The target is an acyl carrier protein from Paenibacillus, with this sequence: MTNEIEKQFIDMLHKELPGIEIEISMETNLIQAGVNSISFIKLVILIENEFNISFDEERLDISYFPTIKDIVGYIESELNKNNSLEKKNG

The starting design is a helical minibinder of 91 residues: SPAERAKRDPPLAVEAGKIKDKYNAGNDGERARLVAQFTEEQLHELISVIDRKLVKAGDDSDALTELRAIKKVLFRMLYALLRKAKAEAAQ

Computed backbone of the complex, before any changes:
């Protein structure tokens, strides 16, 4: 589950942001990767489209997501909300 | 330049504060009309002004709280603008 979301997120980044110059991992710091507050909002739109989720307006600040692990964790949380009626084992 | 920013930033920061108040007080229709008054470039400029003020605020918790509230609204407006543009492009 988590590894699939991680892979999908990284694949999206390489597809949509080909100018990324550093190795992307869960420990990657977004600001050091060149993502600023404004480009973060553009990234949010890409994420919403890719994963069919909606970001909480309270979470539209890069400071909540120091690393890619933090973003992936948020995506997982939002996907779980979308599947609230679905049983994990079913 | 720094000198130009020192002249431009104070009135833009005041404007950004007024935008935040207007947005928060508005209903959905009023918010949409407010967002429509700005371009992406204008919202980027306002956000940049607020970011520079955040750096200068240091540990002033009252200033940080207010500046973060303004920035949150500006992000919501930029998000709304970009979502609308994406929907219209049918990508």
């Amino acid at each position: 589950m988590t590894n699939e979301i991680e892979k999908q997120f990284i694949d999206m980044l390489h597809k949509e942001l080909p100018g990324i110059e550093i190795e992307i991992s869960m420990e990657t710091n977004l600001i050091q990767a060149g993502v600023n507050s404004i480009s973060f909002i553009k990234l949010v739109i890409l994420i919403e489209n890719e994963f069919n989720i909606s970001f909480d307006e309270e979470r539209l600040d890069i400071s909540y997501f120091p690393t890619i692990k933090d973003i992936v964790g948020y995506i997982e949380s939002e996907l779980n909300k979308n599947n609230s009626l679905e049983k994990k084992n079913g | 330049s720094p000198a130009e920013r020192a002249k431009r930033d104070p009135p833009l920061a005041v404007e950004a504060g007024k935008i935040k108040d207007k947005y928060n007080a508005g209903n959905d229709g009023e918010r949409a009309r407010l967002v429509a008054q700005f371009t992406e470039e204008q919202l980027h400029e306002l956000i940049s002004v607020i970011d520079r003020k955040l750096v200068k605020a240091g540990d002033d918790s009252d200033a940080l709280t207010e500046l973060r509230a303004i920035k949150k609204v500006l992000f919501r407006m930029l998000y709304a603008l970009l979502r609308k543009a994406k929907a219209e492009a049918a990508q």

The site is a mostly helical patch on the target. Its middle is hydrophobic, formed by Ile38, Ile41, Val44, Ile45 and Leu60. Around it lie the polar Ser37 and Asn49, the positive Lys42, and the acidic Glu48, Glu57, Glu58 and Asp61. The starting binder lays its fourth helix across this patch, while its third helix meets the edge near target Ile38 and Lys42.

All structures here, and the effect of every swap on binding, come from computational prediction rather than measurement. Each trial makes one swap in the reference, meaning the best binder so far, which at first is the starting design.

Trial 1 changes serine 48 to tryptophan on the binder's third helix, where the serine makes no consistent contact with the target. Versus the reference, the variant is predicted to bind about equally well. The tryptophan finds no lasting partner either, which suggests that even a large side chain adds little from this position. The serine stays.

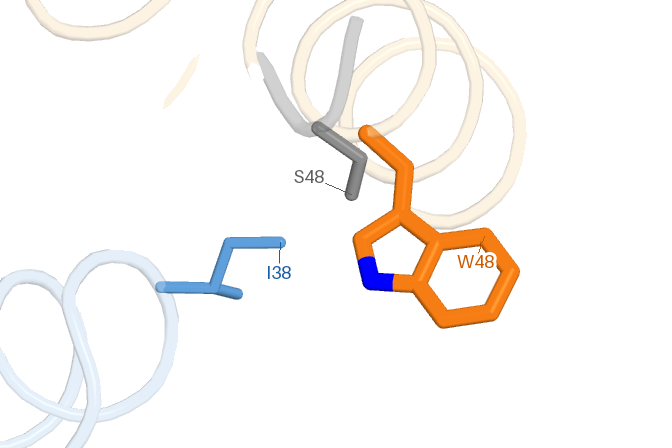
Serine 48 to tryptophan, with the old side chain in gray, the new one in orange and target Ile38 in blue. Dashes in these pictures mark polar contacts in a single prediction; the text counts only contacts that most of the models share.

Trial 2 changes tyrosine 79 to methionine on the fourth helix. The tyrosine rests against target Val44, Ile45, Glu48 and Leu60, and forms a hydrogen bond with that glutamate. What follows for predicted binding is impairment, so the swap is dropped. The variant cannot be placed reliably on the target, leaving no new contacts to read. A flexible methionine probably replaces neither the broad ring nor its hydrogen-bonding hydroxyl.

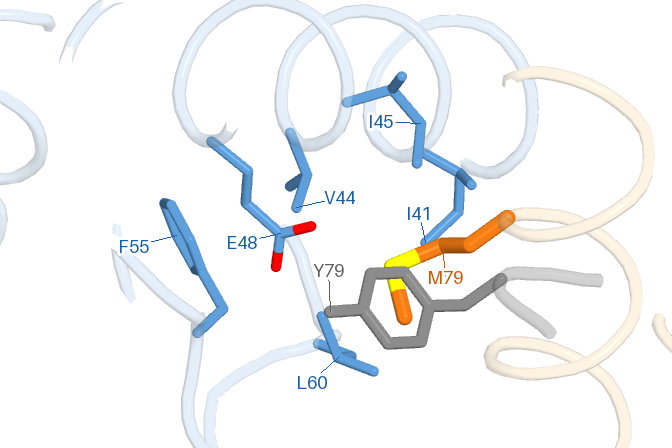
Tyrosine 79 to methionine, among target Ile41, Val44, Ile45, Glu48 and Leu60.

Trial 3 changes leucine 82 to glutamine, a turn farther along the same helix, where the leucine only grazes target Ile41, Lys42 and Ile45. The computed verdict is a probable impairment, and the leucine stays. No trustworthy bound arrangement emerges. One plausible reading is that a polar amide is costly to bury beside the target's isoleucines, even where the original contact looks light.

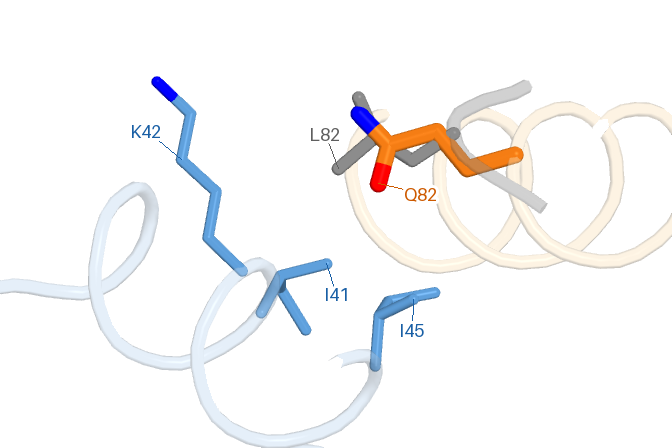
Leucine 82 to glutamine, beside target Ile41, Lys42 and Ile45.

Trial 4 changes isoleucine 47 to phenylalanine on the third helix, where the isoleucine leans on target Ile38. This variant is predicted to bind worse than the reference and is set aside. Its position on the target is uncertain. Both side chains are hydrophobic, so the likelier trouble is the size and rigid shape of the ring.

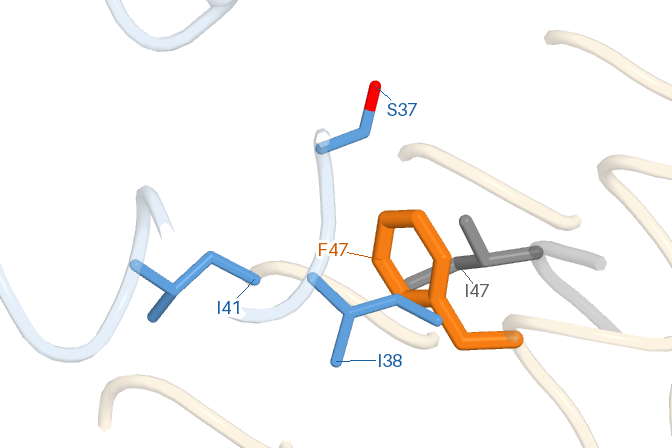
Isoleucine 47 to phenylalanine, near target Ser37, Ile38 and Ile41.

Trial 5 changes arginine 83 to isoleucine on the fourth helix. The arginine brushes target Ile45, Glu48 and Ser54. The expected consequence is weaker binding, so the arginine remains. The modelled complex is too uncertain to show why, but a long, positive side chain probably suits the neighbourhood of target Glu48 better than a short, nonpolar one.

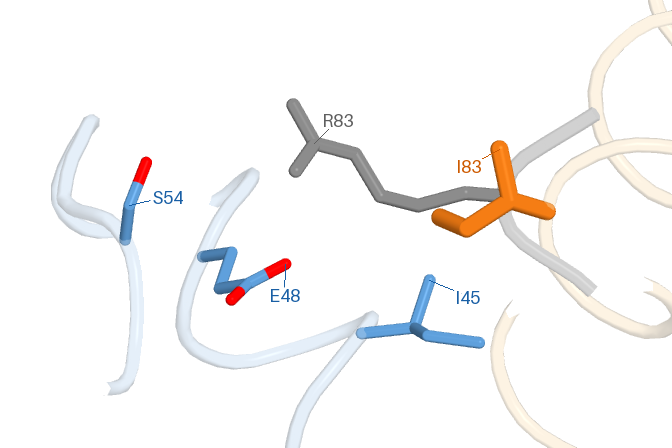
Arginine 83 to isoleucine, with target Ile45, Glu48 and Ser54.

Trial 6 changes glutamate 40 to proline on the third helix, where the glutamate forms a salt bridge with target Lys42. The prediction is a probable improvement, and this variant becomes the reference. The proline settles against target Ile38. Elsewhere, binder Lys71 gains a salt bridge with target Asp61 and binder Leu78 reaches target Ser37, while binder Tyr79 and Lys86 lose touch with target Val44 and Asn49, respectively. Proline restricts the backbone and is often tolerated near the start of a helix. The scattered changes suggest that the binder shifts on the site, so the benefit may extend beyond the proline's own contact.

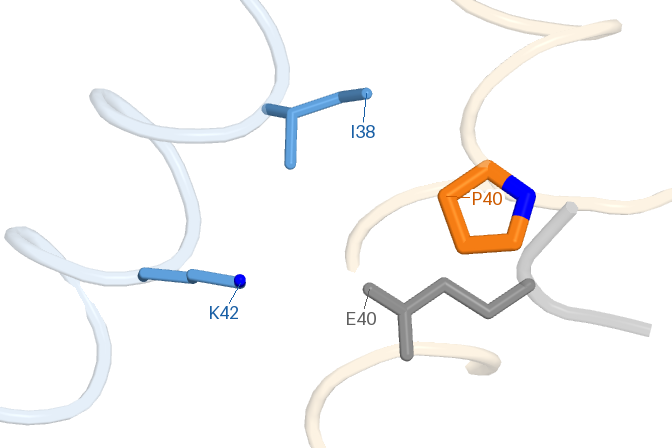
Glutamate 40 to proline, near target Ile38 and Lys42.

Trial 7 changes phenylalanine 75 to leucine on the fourth helix. The ring touches target Ser37, Ile41, Leu60 and Asp61. Versus the reference, the variant is predicted to bind far better, and Leu75 is carried forward with Pro40. The leucine keeps only target Leu60 and Asp61 as partners, so the contacts alone do not explain the gain. Perhaps the ring is too bulky here, and a smaller hydrophobic side chain lets the helix sit more comfortably.

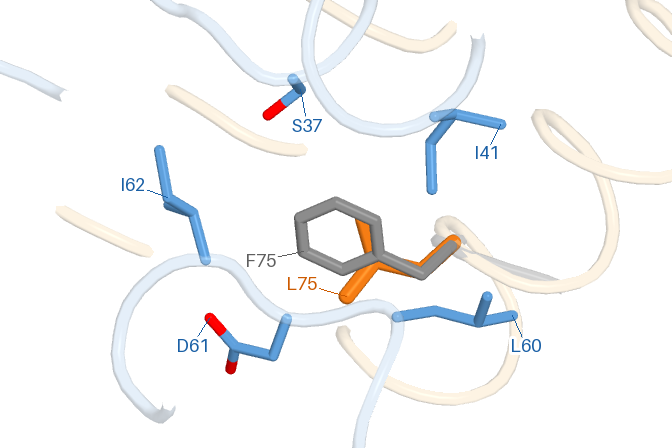
Phenylalanine 75 to leucine, among target Ser37, Ile41, Leu60 and Asp61.

Trial 8 changes isoleucine 47 to valine. In the current reference, this third-helix isoleucine lies against target Ser37. The swap has no net effect on modelled binding, and the isoleucine is retained. Valine, one carbon smaller, only skims that serine, which suggests that close contact there contributes little.

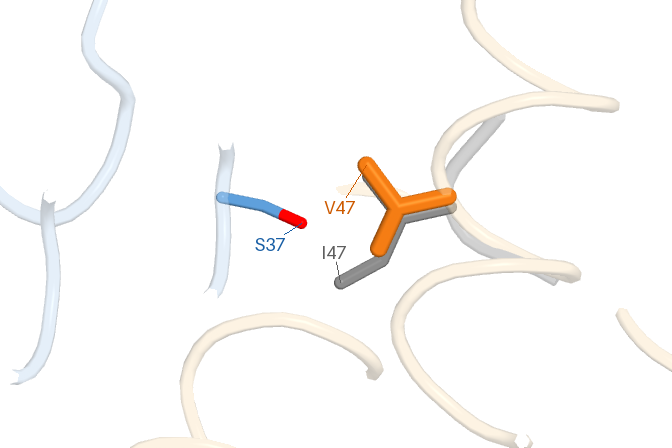
Isoleucine 47 to valine, beside target Ser37.

Trial 9 changes tyrosine 79 to histidine. The tyrosine now covers target Ile41, Ile45, Glu48 and Leu60, still with its hydrogen bond to the glutamate. The computed result is a probable impairment, so the tyrosine stays. Histidine preserves the hydrogen bond and the hydrophobic neighbours but no longer packs against target Glu48. Taken with the methionine result, this suggests that the position needs the size and reach of tyrosine, and that a hydrogen bond alone is insufficient.

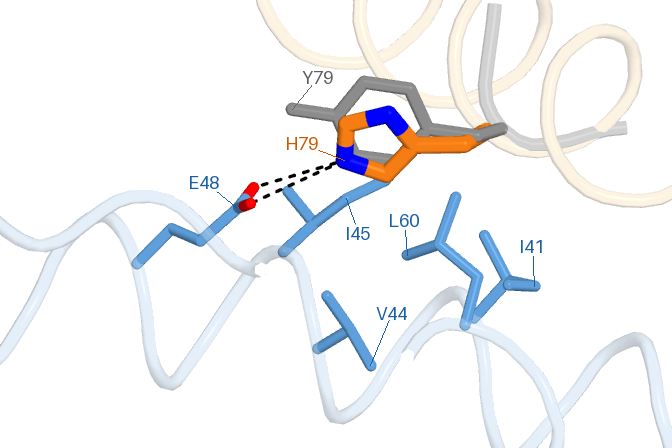
Tyrosine 79 to histidine, among target Ile41, Val44, Ile45, Glu48 and Leu60.

Trial 10 changes arginine 76 to tyrosine on the fourth helix, where the arginine lies along target Glu57 and forms a salt bridge with it. The variant is expected to bind about as well as the reference, which remains unchanged. Tyrosine gives up the charge pair, stays against target Glu57 and also reaches target Leu60. The added hydrophobic contact may roughly repay the lost salt bridge.

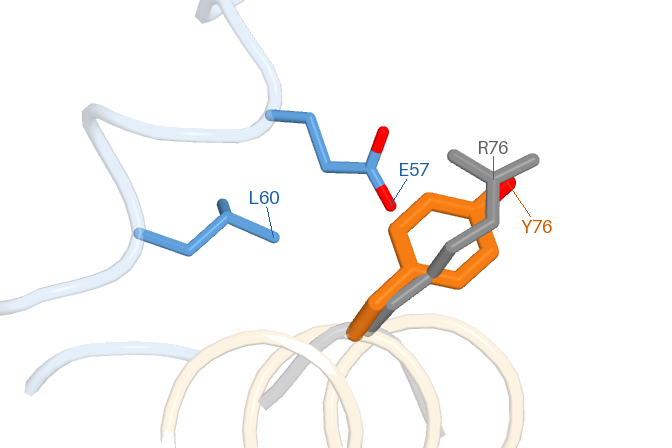
Arginine 76 to tyrosine, with target Glu57 and Leu60.

Trial 11 changes leucine 82 to phenylalanine. By now the leucine sits against target Ile41 and Lys42. What follows is a loss of predicted binding, and the swap is not kept. The ring holds both partners and adds target Ile38, so lost contacts at this position are not the explanation. Its bulk may crowd the interface, since touching more residues need not mean fitting them better.

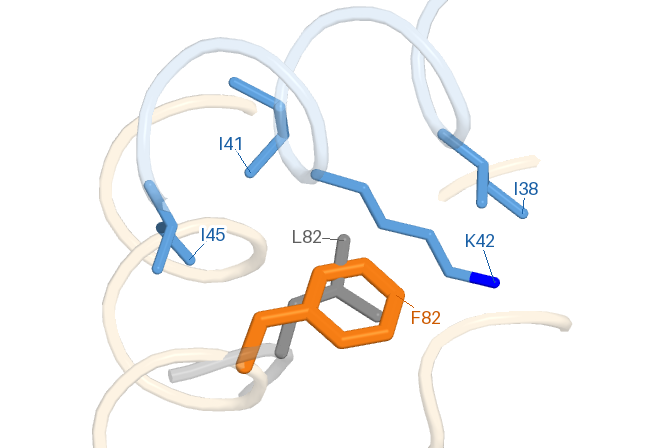
Leucine 82 to phenylalanine, near target Ile38, Ile41, Lys42 and Ile45.

Trial 12 changes isoleucine 47 to leucine, rearranging the branches of the side chain that meets target Ser37. The prediction is a probable wash, and the reference stands. Like valine, leucine makes only glancing contact with the serine. The position appears tolerant of modest aliphatic side chains, although the larger phenylalanine fares worse in the starting design.

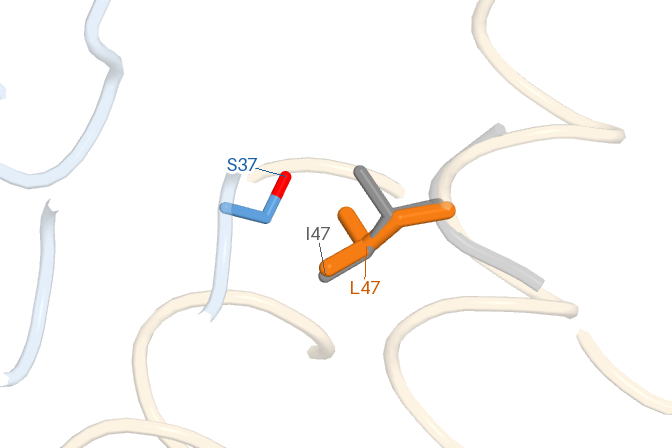
Isoleucine 47 to leucine, beside target Ser37.

Trial 13 changes leucine 78 to phenylalanine on the fourth helix, where the leucine nestles against target Ser37, Ile38 and Ile41. Versus the reference, the variant is predicted to bind worse, so the leucine stays. The ring keeps both isoleucines but loses the serine. Binder Ile47 and Leu75 pick up target Ile38 and Ile41, respectively, while binder His44 leaves target Asn36. Binder Lys71 trades its salt bridge with target Asp61 for a hydrogen bond to target Ser37. The ring seems to push the interface into a less favorable arrangement, with the broken charge pair a likely part of the cost.

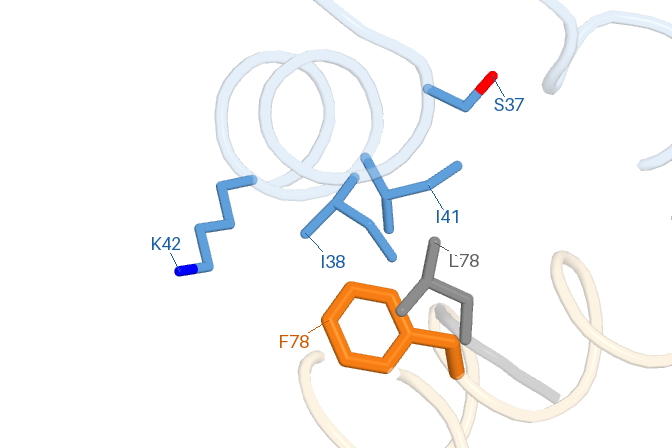
Leucine 78 to phenylalanine, among target Ser37, Ile38, Ile41 and Lys42.

Trial 14 changes leucine 82 to valine, shortening the side chain that meets target Ile41 and Lys42. The modelled effect on binding is impairment, and leucine is kept. Valine touches the same residues plus target Ile45, so the contacts offer no clear cause. It may fill the space less well, and it is generally less suited to helices. With glutamine and phenylalanine also ranking lower, the position seems to need both the hydrophobicity and the shape of leucine.

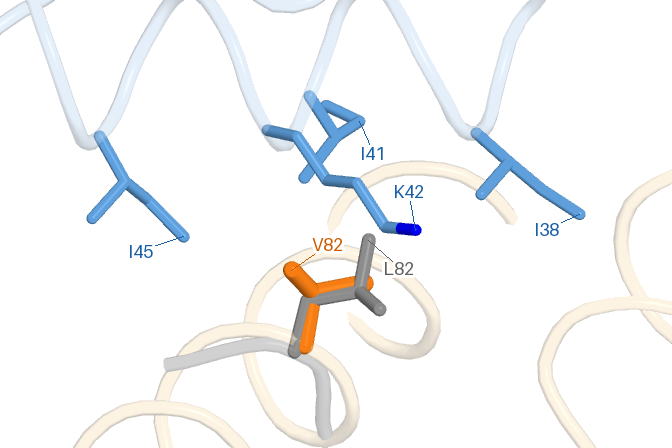
Leucine 82 to valine, near target Ile38, Ile41, Lys42 and Ile45.

Trial 15 changes lysine 86 to methionine toward the end of the fourth helix, where the lysine rests on target Ile45. The computed verdict is a probable improvement, and Met86 joins Pro40 and Leu75 in the reference. Methionine keeps that contact and extends to target Lys42 and Leu46. An uncharged, flexible chain probably suits this hydrophobic surface better, and it may also relieve repulsion from target Lys42.

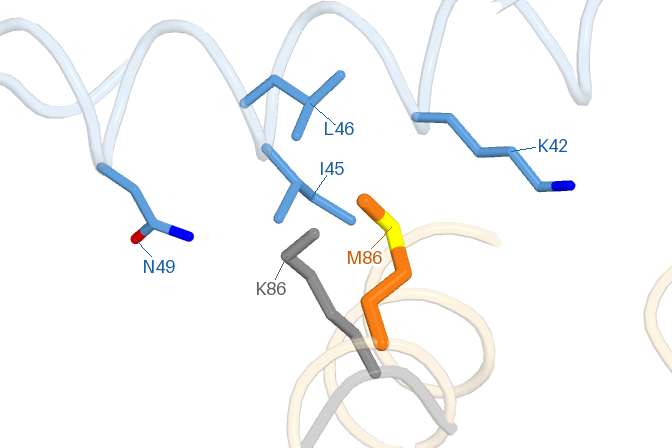
Lysine 86 to methionine, with target Lys42, Ile45, Leu46 and Asn49.

Trial 16 changes lysine 71 to phenylalanine earlier in the fourth helix, where the lysine lies against target Asp61 in a salt bridge. This variant is predicted to bind far worse than the reference, so the lysine stays. The ring meets target Ser37 instead. Binder Leu75 gains target Ile41 but loses target Asp61, and binder His44 and Leu78 part from target Asn36 and Ser37, respectively. The charge pair probably helps hold this end of the interface in place, though the swap cannot separate lost charge from added bulk.

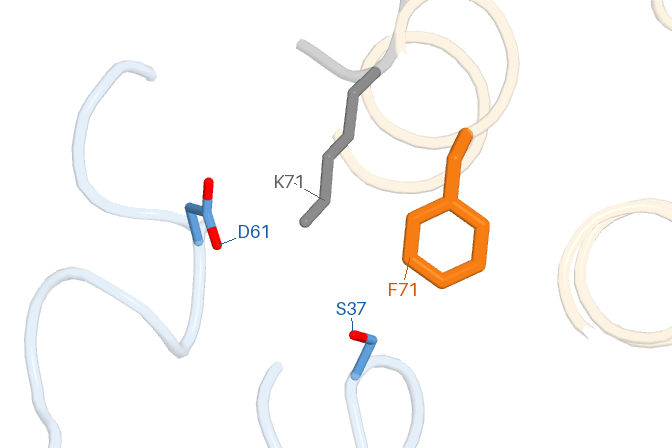
Lysine 71 to phenylalanine, near target Ser37 and Asp61.

The best design overall combines glutamate 40 to proline, phenylalanine 75 to leucine and lysine 86 to methionine. Its interface is modelled with confidence, and it is predicted to bind far better than the start. Its sequence is: SPAERAKRDPPLAVEAGKIKDKYNAGNDGERARLVAQFTPEQLHELISVIDRKLVKAGDDSDALTELRAIKKVLLRMLYALLRKAMAEAAQ

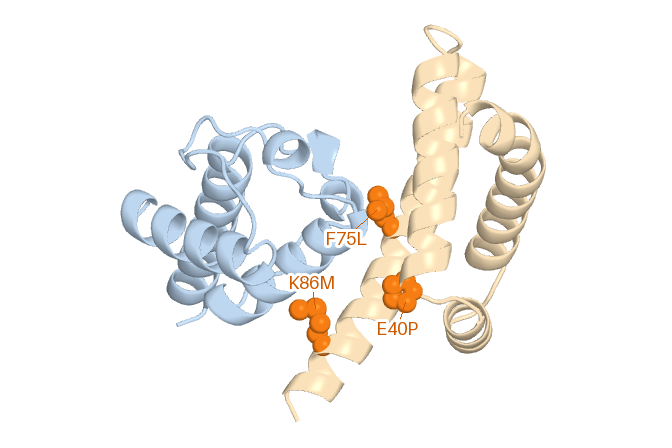
The whole final complex, with the target in pale blue, the binder in pale orange and the side chains that differ from the start as orange spheres.

For this target, the predictions favor a fourth helix whose hydrophobic side chains are closely sized to the site. Binder Leu75 meets target Leu60, binder Leu78 and Leu82 cover target Ile38 and Ile41, and binder Met86 reaches target Ile45 and Leu46. Binder Tyr79 spans the hydrophobic middle and hydrogen-bonds to target Glu48. On the binder's third helix, proline is preferred to glutamate at 40, His44 touches target Asn36 and Ile38, and position 47 accepts isoleucine, valine or leucine.

They also favor positive side chains along the acidic rim, where binder Lys71, Lys72, Arg76 and Arg83 pair with target Asp61, Glu58, Glu57 and Glu48, respectively. Of these binder positions, 71 and 83 suffer from the nonpolar replacements tried, 76 tolerates tyrosine, and 72 is untested. The choices to avoid in the binder, as far as the predictions go, are phenylalanine at 47, 71, 75, 78 or 82, methionine or histidine at 79, glutamine or valine at 82, and isoleucine at 83.